# Variants of a minibinder against SlyA

The target is the transcriptional regulator SlyA from Coriobacteriia.

Target sequence: MEIAVFKRELFAVMCDVQKILHETMAPICQQHGLTLQQMHVLVELAREPGLTAGRLSDQAGILRTNFASVCRRLEARGLIERRRSETDRRSLRLRVTDEGRALLASIDEEVQRRYGDTFAAEPPETFDAIIGGFRALDELSRKLVR

Starting binder: SEEELSEFIEDLADAFRDAGDDLAEAADEGDAAKFIIYVFFSFTREGYIIGKAVPGFDLKENDMTEPDFYDKLPKKIQ

Predicted structure:
């Protein structure tokens, strides 16, 4: 397979998969009054508490111009809060509140209810292949910079 | 420049590795919700990295859900 064909096919698959996942997840987020961007911020911050706004913006893939609005809306709902760092009091760190964690748990329950049986029926080899694909892409990409 | 291309490829490689690690964790936990969510967000992060590598490219109008996203990339990335 030529590399140009591989790249086009890979991006086509990635776009198709993302479109399906967007269609799957957006209604669930909407039921809880969230946009997908807001949900992404909550998930990343719950996973890594104490991130600065800049680090969180980068990890969530949100343009800096949009990021302040996303955080402001989450703060207004009491889902996240800012705290001063104990080691650098000029540094503001973000964390998910108890209400934010409860909202994420509700979303998790809804996804498990809708799709848990489908995932449980799927052979483990499918998940291993997907994970292996991302790891292969990591390895291949690093060879390209040598 | 060669330095800019190298940084772009390394950022993508880091995103792929993080996605692989996140998905492995979700699969080990049997957490379907986490797995679905992490696949979706992994593609969002990769689109952000690609868009950042294109000067003048407006990321908020070029997310990967757009059918012509690939065709808008610079030919070097294609």
């Amino acid at each position: 397979m030529e590399i140009a064909v591989f790249k086009r096919e890979l991006f086509a698959v990635m776009c198709d998969v993302q479109k399906i996942l967007h269609e799957t997840m957006a209604p669930i987020c909407q039921q809880h009054g969230l946009t997908l961007q807001q949900m992404h911020v909550l998930v990343e911050l719950a996973r890594e508490p104490g991130l600065t706004a800049g680090r969180l913006s980068d990890q969530a893939g949100i343009l800096r111009t949009n990021f302040a609005s996303v955080c402001r809306r989450l703060e207004a709902r009491g889902l996240i809060e800012r705290r001063r760092s104990e080691t650098d009091r000029r540094s503001l760190r973000l964390r998910v509140t108890d209400e934010g964690r409860a909202l994420l748990a509700s979303i998790d329950e809804e996804v498990q209810r809708r799709y848990g049986d489908t995932f449980a029926a799927e052979p483990p080899e499918t998940f291993d292949a997907i994970i292996g694909g991302f790891r292969a892409l990591d390895e291949l990409s690093r060879k390209l910079v040598r | 420049s060669e330095e800019e291309l190298s940084e772009f490829i390394e950022d993508l490689a880091d995103a792929f590795r993080d996605a692989g690690d996140d998905l492995a964790e979700a699969a080990d936990e049997g957490d379907a919700a986490k797995f679905i969510i992490y696949v979706f967000f992994s593609f969002t992060r990769e689109g952000y990295i690609i868009g950042k590598a294109v000067p003048g490219f407006d990321l908020k109008e070029n997310d990967m859900t757009e059918p012509d996203f690939y065709d808008k990339l610079p030919k070097k990335i294609q």

All structures and effects on binding described here are computed, not measured.

## Round 1: V39→L/K76→D

V39→L/K76→D raises predicted affinity, and the variant becomes the incumbent. In binder helix 2, the longer leucine keeps valine's contact with target L21 and also reaches target F134. Position 76, in helix 3, only grazes target K7 before and after. Better hydrophobic filling is a plausible cause, but neither mutation is tested alone.

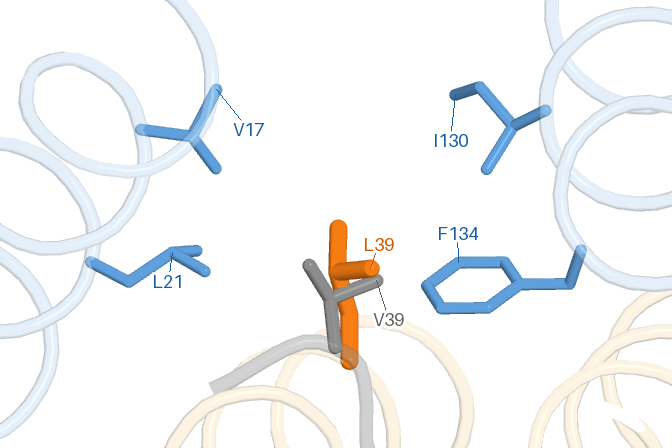
V39→L, with the old side chain gray, the new one orange, and target V17, L21, I130 and F134 blue. Throughout, dashed lines are the polar contacts of just the one model drawn; the text counts only contacts that most of the models share.

## Round 2: R17→D/P67→Q

With R17→D/P67→Q, computed binding goes down sharply, and the incumbent stays. In helix 1, position 17 trades a like-charge pairing with target R142 for another with target D138. The binder's loop proline rests against target K19 and H22, whereas glutamine finds no stable partner, and the salt bridge from binder D71 to target K19 disappears. Either mutation could be responsible.

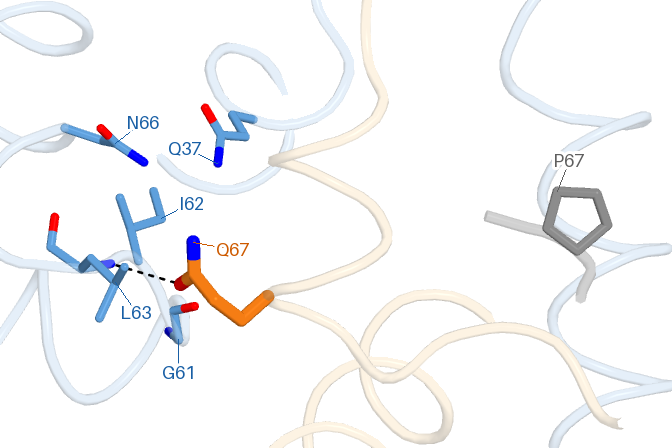
P67→Q, with the old binder laid onto the new pose, beside target Q37, G61, I62, L63 and N66.

## Round 3: A24→L

A24→L is predicted to be damaging and is dropped. Both side chains meet target I131 from helix 1, so the added bulk gains no new partner. The site may have room only for a small residue, though the contacts do not establish this.

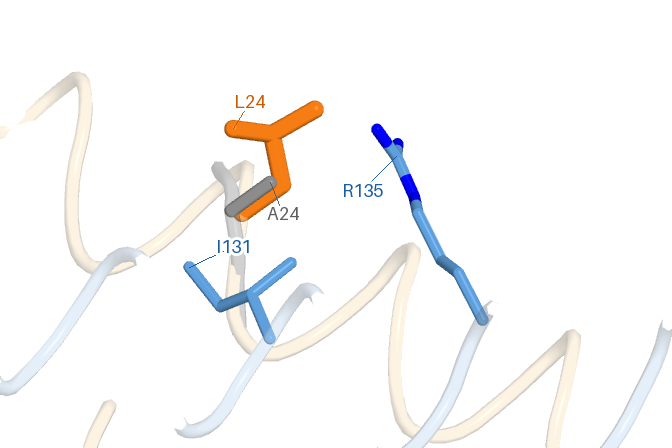
A24→L beside target I131 and R135.

## Round 4: Y48→F/P74→F

Y48→F/P74→F is predicted to be advantageous, and both mutations carry forward. In helix 2, ring 48 stays against target loop residues G61 and L63 and adds I62. In helix 3, where proline has no lasting contact, F74 reaches target F11, M14 and C15. Covering this nonpolar patch could explain the gain, although the pair is tested together.

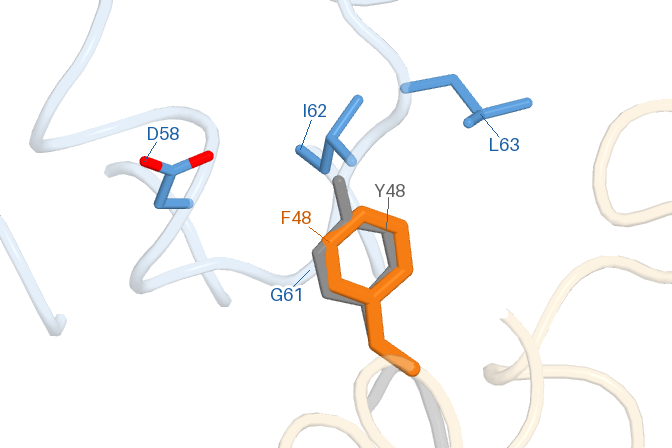
Y48→F near target D58, G61, I62 and L63.

## Round 5: S6→R/D71→E

Computed binding goes up with S6→R/D71→E, making it the incumbent. Serine in helix 1 only brushes target V145, while arginine lies against it and hydrogen-bonds to its backbone. In helix 3, glutamate preserves the salt bridge to target K19 but gives up contact with target C15. Extra reach may help at either position.

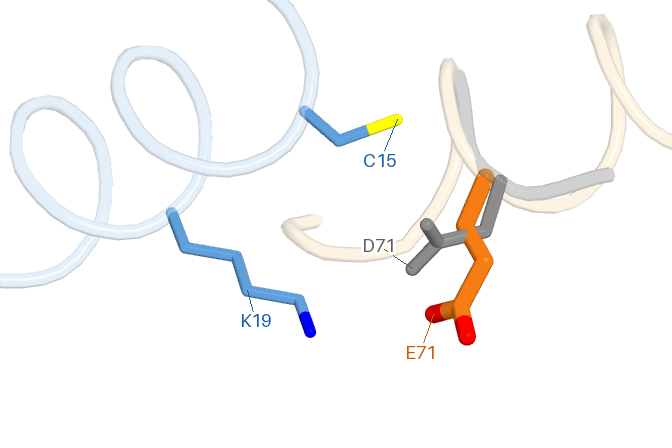
D71→E with target C15 and K19.

## Round 6: F48→Y

The reversion F48→Y is predicted to be tolerated, with no real change, so the incumbent keeps F48. Both rings contact target G61, I62 and L63. The hydroxyl appears to matter little, which points to P74→F as the likelier source of the gain in round 4.

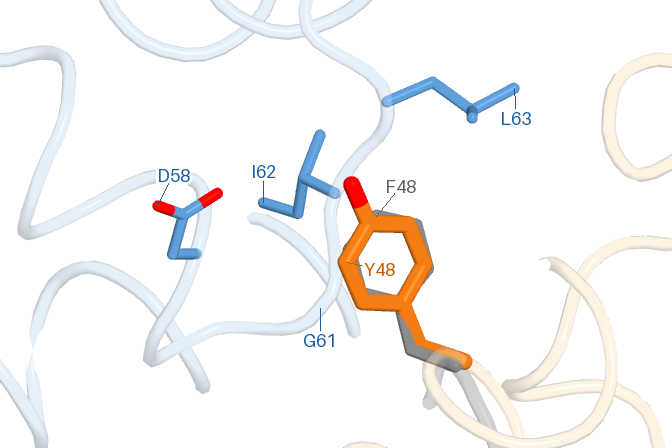
F48→Y alongside target D58, G61, I62 and L63.

## Round 7: F35→W/Y70→E

Predicted affinity falls steeply with F35→W/Y70→E, and neither is kept. In helix 2, tryptophan retains target F119, F127 and I130 but loses I131. In helix 3, tyrosine covers target M14, C15 and Q18, whereas glutamate touches only Q18 and loses the backbone hydrogen bond to it. Crowding at 35 and a charge beside nonpolar surface at 70 are both plausible costs.

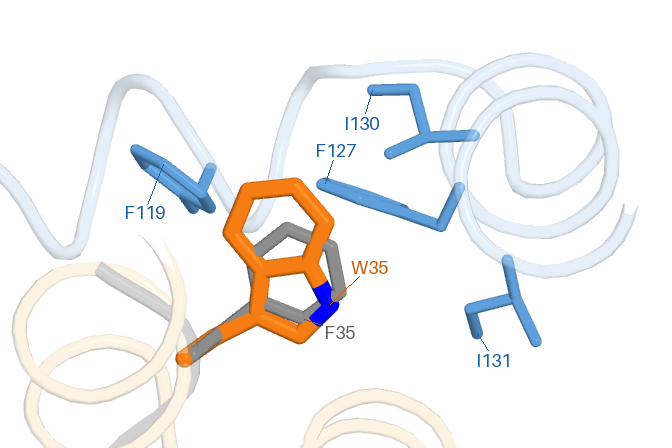
F35→W among target F119, F127, I130 and I131.

## Round 8: F48→M/D68→G

F48→M/D68→G lowers computed binding, so the incumbent stands. Methionine holds target G61 and I62 but lets go of L63. Binder loop position 68 stays at the fringe of target Q18. The cost may come from poorer coverage of the target loop, from glycine's added flexibility, or from both.

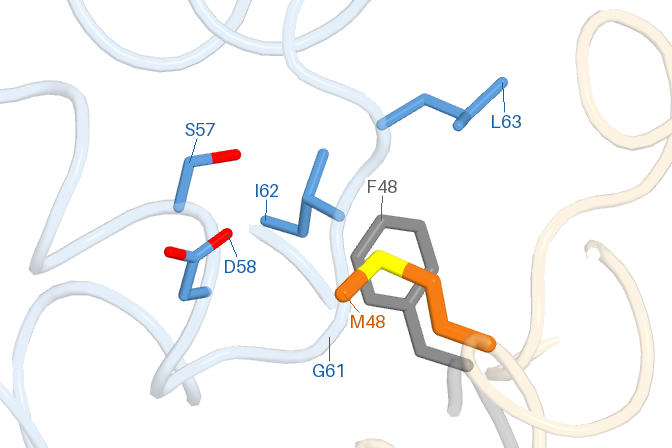
F48→M near target S57, D58, G61, I62 and L63.

## Round 9: F48→H

F48→H is predicted to be damaging and is set aside. Of phenylalanine's partners, target G61, I62 and L63, histidine retains only the glycine. Its smaller, more polar ring seems a poor match for the aliphatic side chains of this loop.

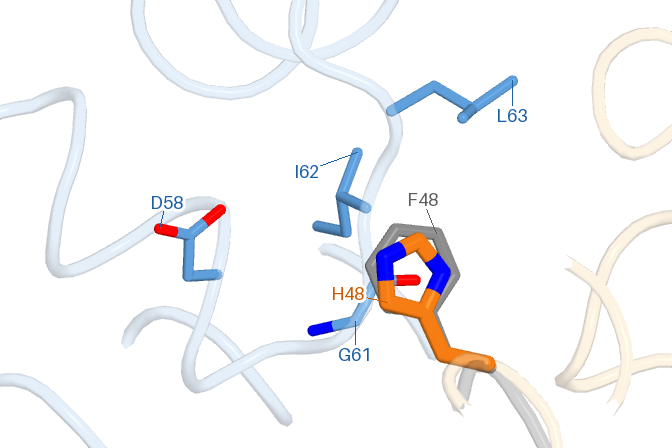
F48→H with target D58, G61, I62 and L63.

## Round 10: G20→I

G20→I causes a large fall in predicted affinity and is rejected. Glycine in helix 1 lies just within reach of target I131, F134 and R135, and isoleucine presses against the latter two. Further along the helix, binder R6 and I9 lose target V145. The branched side chain probably acts as a wedge where the helix needs to lie close.

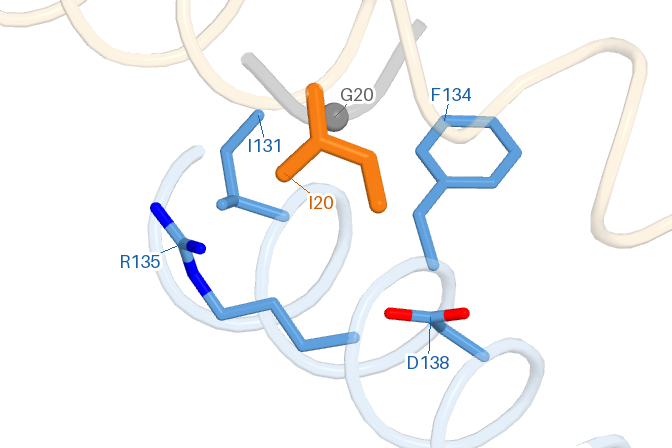
G20→I beside target I131, F134, R135 and D138.

## Round 11: P67→Q/E71→R

P67→Q/E71→R is predicted to be severely damaging, leaving the incumbent in place. Position 67 loses target H22, and the charge reversal at 71 removes the salt bridge to target K19. The binder shifts, and its I37 and L39 lose target M25 and L21, respectively. Both variants containing P67→Q fare very poorly, which casts suspicion on it without isolating it.

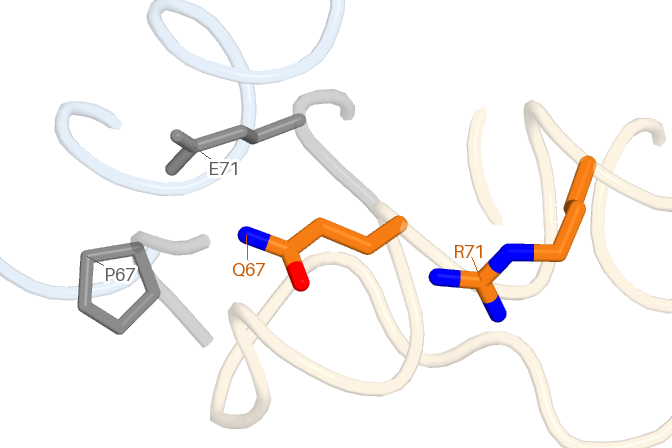
P67→Q/E71→R, with the old binder laid onto the new pose and no target residue near enough to draw.

## Round 12: E46→I

Predicted affinity rises with E46→I, which joins the incumbent. Glutamate in helix 2 only skims target F134, and isoleucine is similarly marginal against target M14 and F134. Direct contacts explain little here, but removing a charge from the edge of a nonpolar surface may make that surface easier to bury.

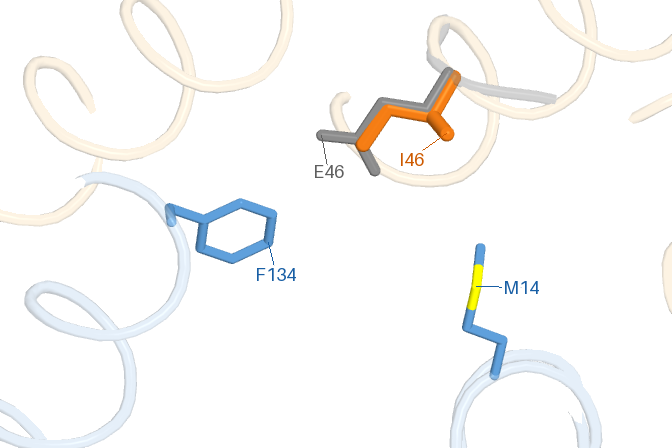
E46→I near target M14 and F134.

## Round 13: F41→Y/F43→W

F41→Y/F43→W leaves computed binding about level and is not adopted. In helix 2, tyrosine keeps target H40 and V43, exchanges M39 for E44, and hydrogen-bonds to target E44 and the Q59 backbone. Tryptophan keeps target M14, V17, Q18 and L21, adding F134 and a hydrogen bond to the M14 backbone. The new bonds may only repay the cost of stripping water from polar groups.

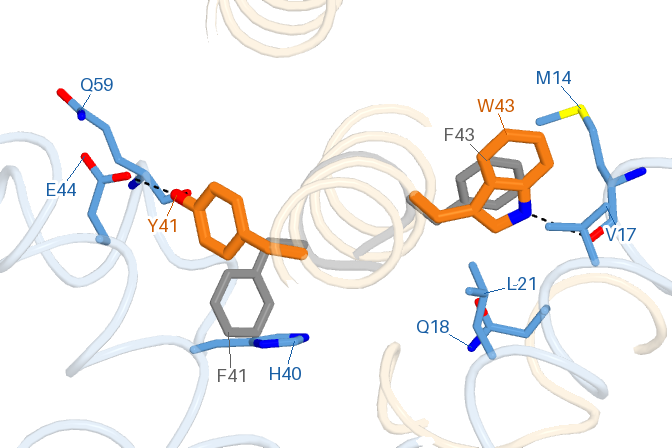
F41→Y/F43→W among target M14, V17, Q18, L21, H40, E44 and Q59.

## Round 14: A13→H

Computed binding goes down with A13→H, so alanine stays. Histidine in helix 1 maintains contact with target R142 and adds a hydrogen bond to target D138. However, neighbouring binder D14 loses its salt bridge to target R142, a loss that may outweigh the new bond.

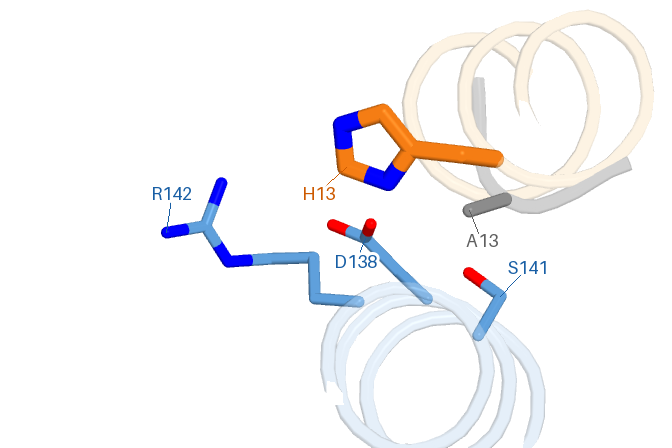
A13→H beside target D138, S141 and R142.

## Round 15: F41→L/Y70→F

F41→L/Y70→F is predicted to be tolerated but brings no gain, and the incumbent is unchanged. Leucine still meets target H40 and V43, with E44 replacing M39. Phenylalanine covers target M14, C15 and Q18 as tyrosine does. Together with round 7, this suggests that the ring at 70 matters more than its hydroxyl.

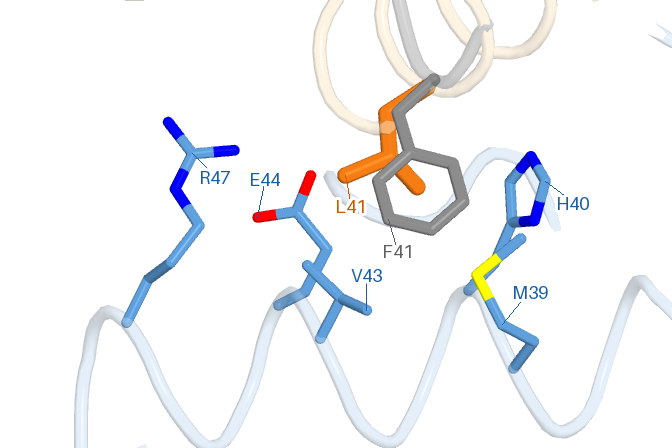
F41→L with target M39, H40, V43, E44 and R47.

## Round 16: M64→P

M64→P is predicted to be advantageous and is carried forward. This loop position makes a backbone hydrogen bond to target Q18 with either residue, and adjacent binder D63 now settles against target Q37. Since proline adds no contact of its own, it may help by restricting the loop to a shape that fits.

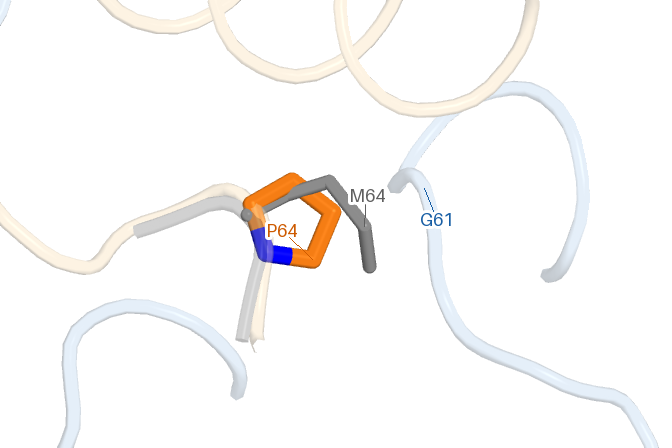
M64→P near target G61.

## Round 17: D22→T

Predicted affinity holds steady with D22→T, and the incumbent retains aspartate. The salt bridge from helix 1 to target R47 gives way to simple contact with the same arginine. That charge pair seems dispensable, or is offset by new contacts such as binder Y38 with target V43.

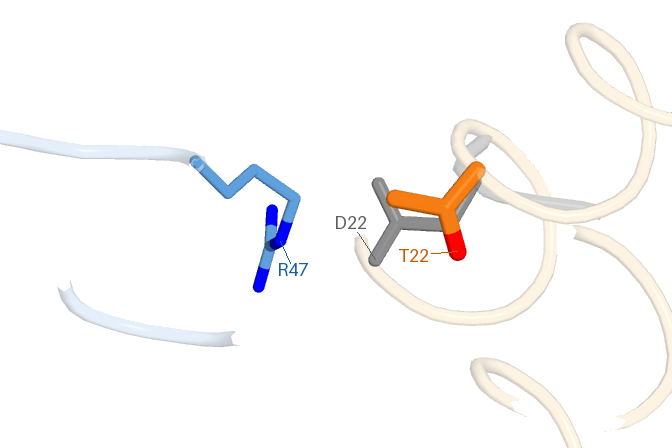
D22→T beside target R47.

## Round 18: D21→W/F48→L

D21→W/F48→L is predicted to be neutral and is not taken up. In helix 1, tryptophan forfeits the salt bridge to target R135 and finds no lasting replacement. Leucine preserves contact with target G61, I62 and L63. Unless the mutations offset each other, covering this loop matters more than having an aromatic ring.

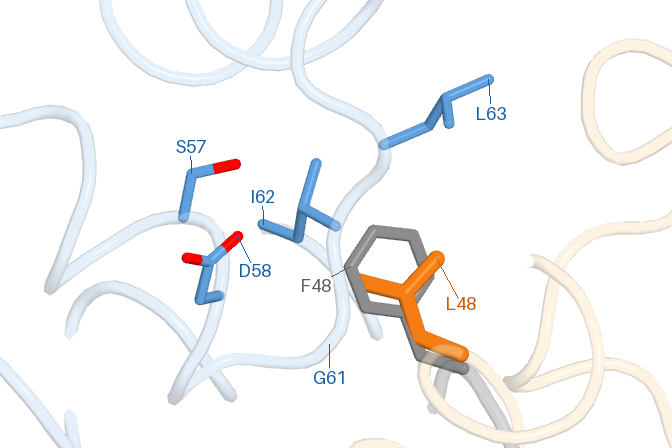
F48→L alongside target S57, D58, G61, I62 and L63.

## Round 19: F43→M/F74→Y

Computed binding is essentially unchanged by F43→M/F74→Y, so the incumbent remains. Methionine keeps target M14 and V17 while swapping L21 for Q18. Tyrosine stays on target F11 and extends to K7 and R8. Both positions appear to accept another large, mostly nonpolar side chain.

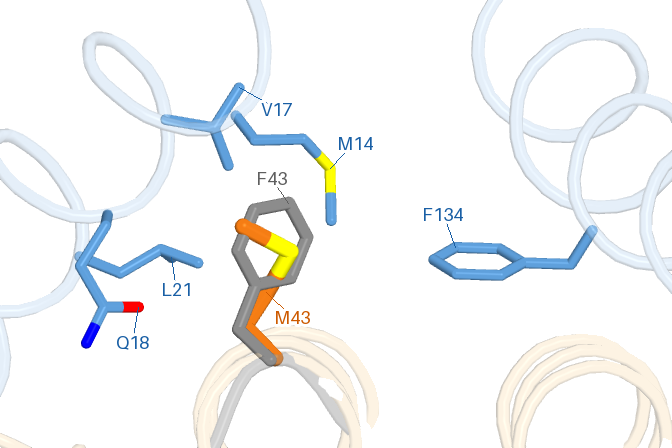
F43→M among target M14, V17, Q18, L21 and F134.

## The final design and what the target favors

The best design is the incumbent from round 16, carrying S6→R/V39→L/E46→I/Y48→F/M64→P/D71→E/P74→F/K76→D. Its predicted binding is far better than that of the starting binder, and its interface is modelled with confidence.

Final sequence: SEEELREFIEDLADAFRDAGDDLAEAADEGDAAKFIIYLFFSFTRIGFIIGKAVPGFDLKENDPTEPDFYEKLFKDIQ

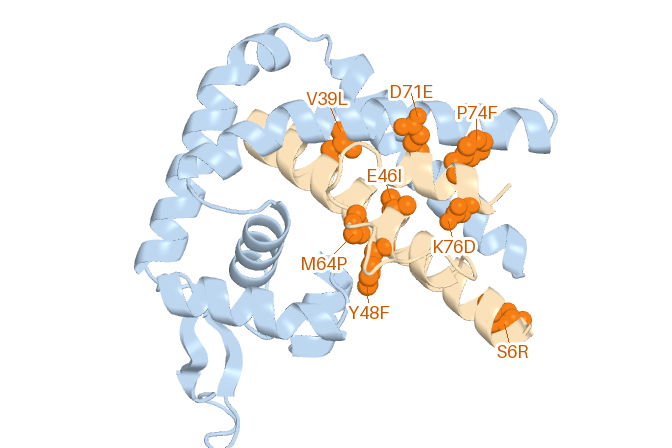
The final complex, with the target pale blue, the binder pale orange, and side chains that differ from the start as orange spheres.

The predictions favor a broad hydrophobic face on binder helix 2. F35 sits against target F119, F127 and I130, and L39 spans target L21 and F134. Binder I36, I37 and F40 gather around target M25. Positions 41 and 43 accept other large side chains, and 46 does better with isoleucine than glutamate. At 48, phenylalanine, tyrosine and leucine all cover the target loop through L63, while the variants that lose L63 fare worse.

Around this core, the predictions favor rings at binder 70 and 74 over target F11, M14 and C15, prolines at loop positions 64 and 67, an acid at 71 facing target K19, and arginine at 6 reaching target V145. Of these, only P64 is supported by a mutation tested alone.

The clearest thing to avoid is added bulk at binder 13, 24 and especially 20, where helix 1 seems to need a close approach. Variants that put an acid at 17 or 70, or a base at 71, also fare very poorly, though each carries a second mutation. The salt bridges from binder 21 and 22 appear replaceable, and extra hydrogen bonds do not by themselves ensure higher predicted affinity.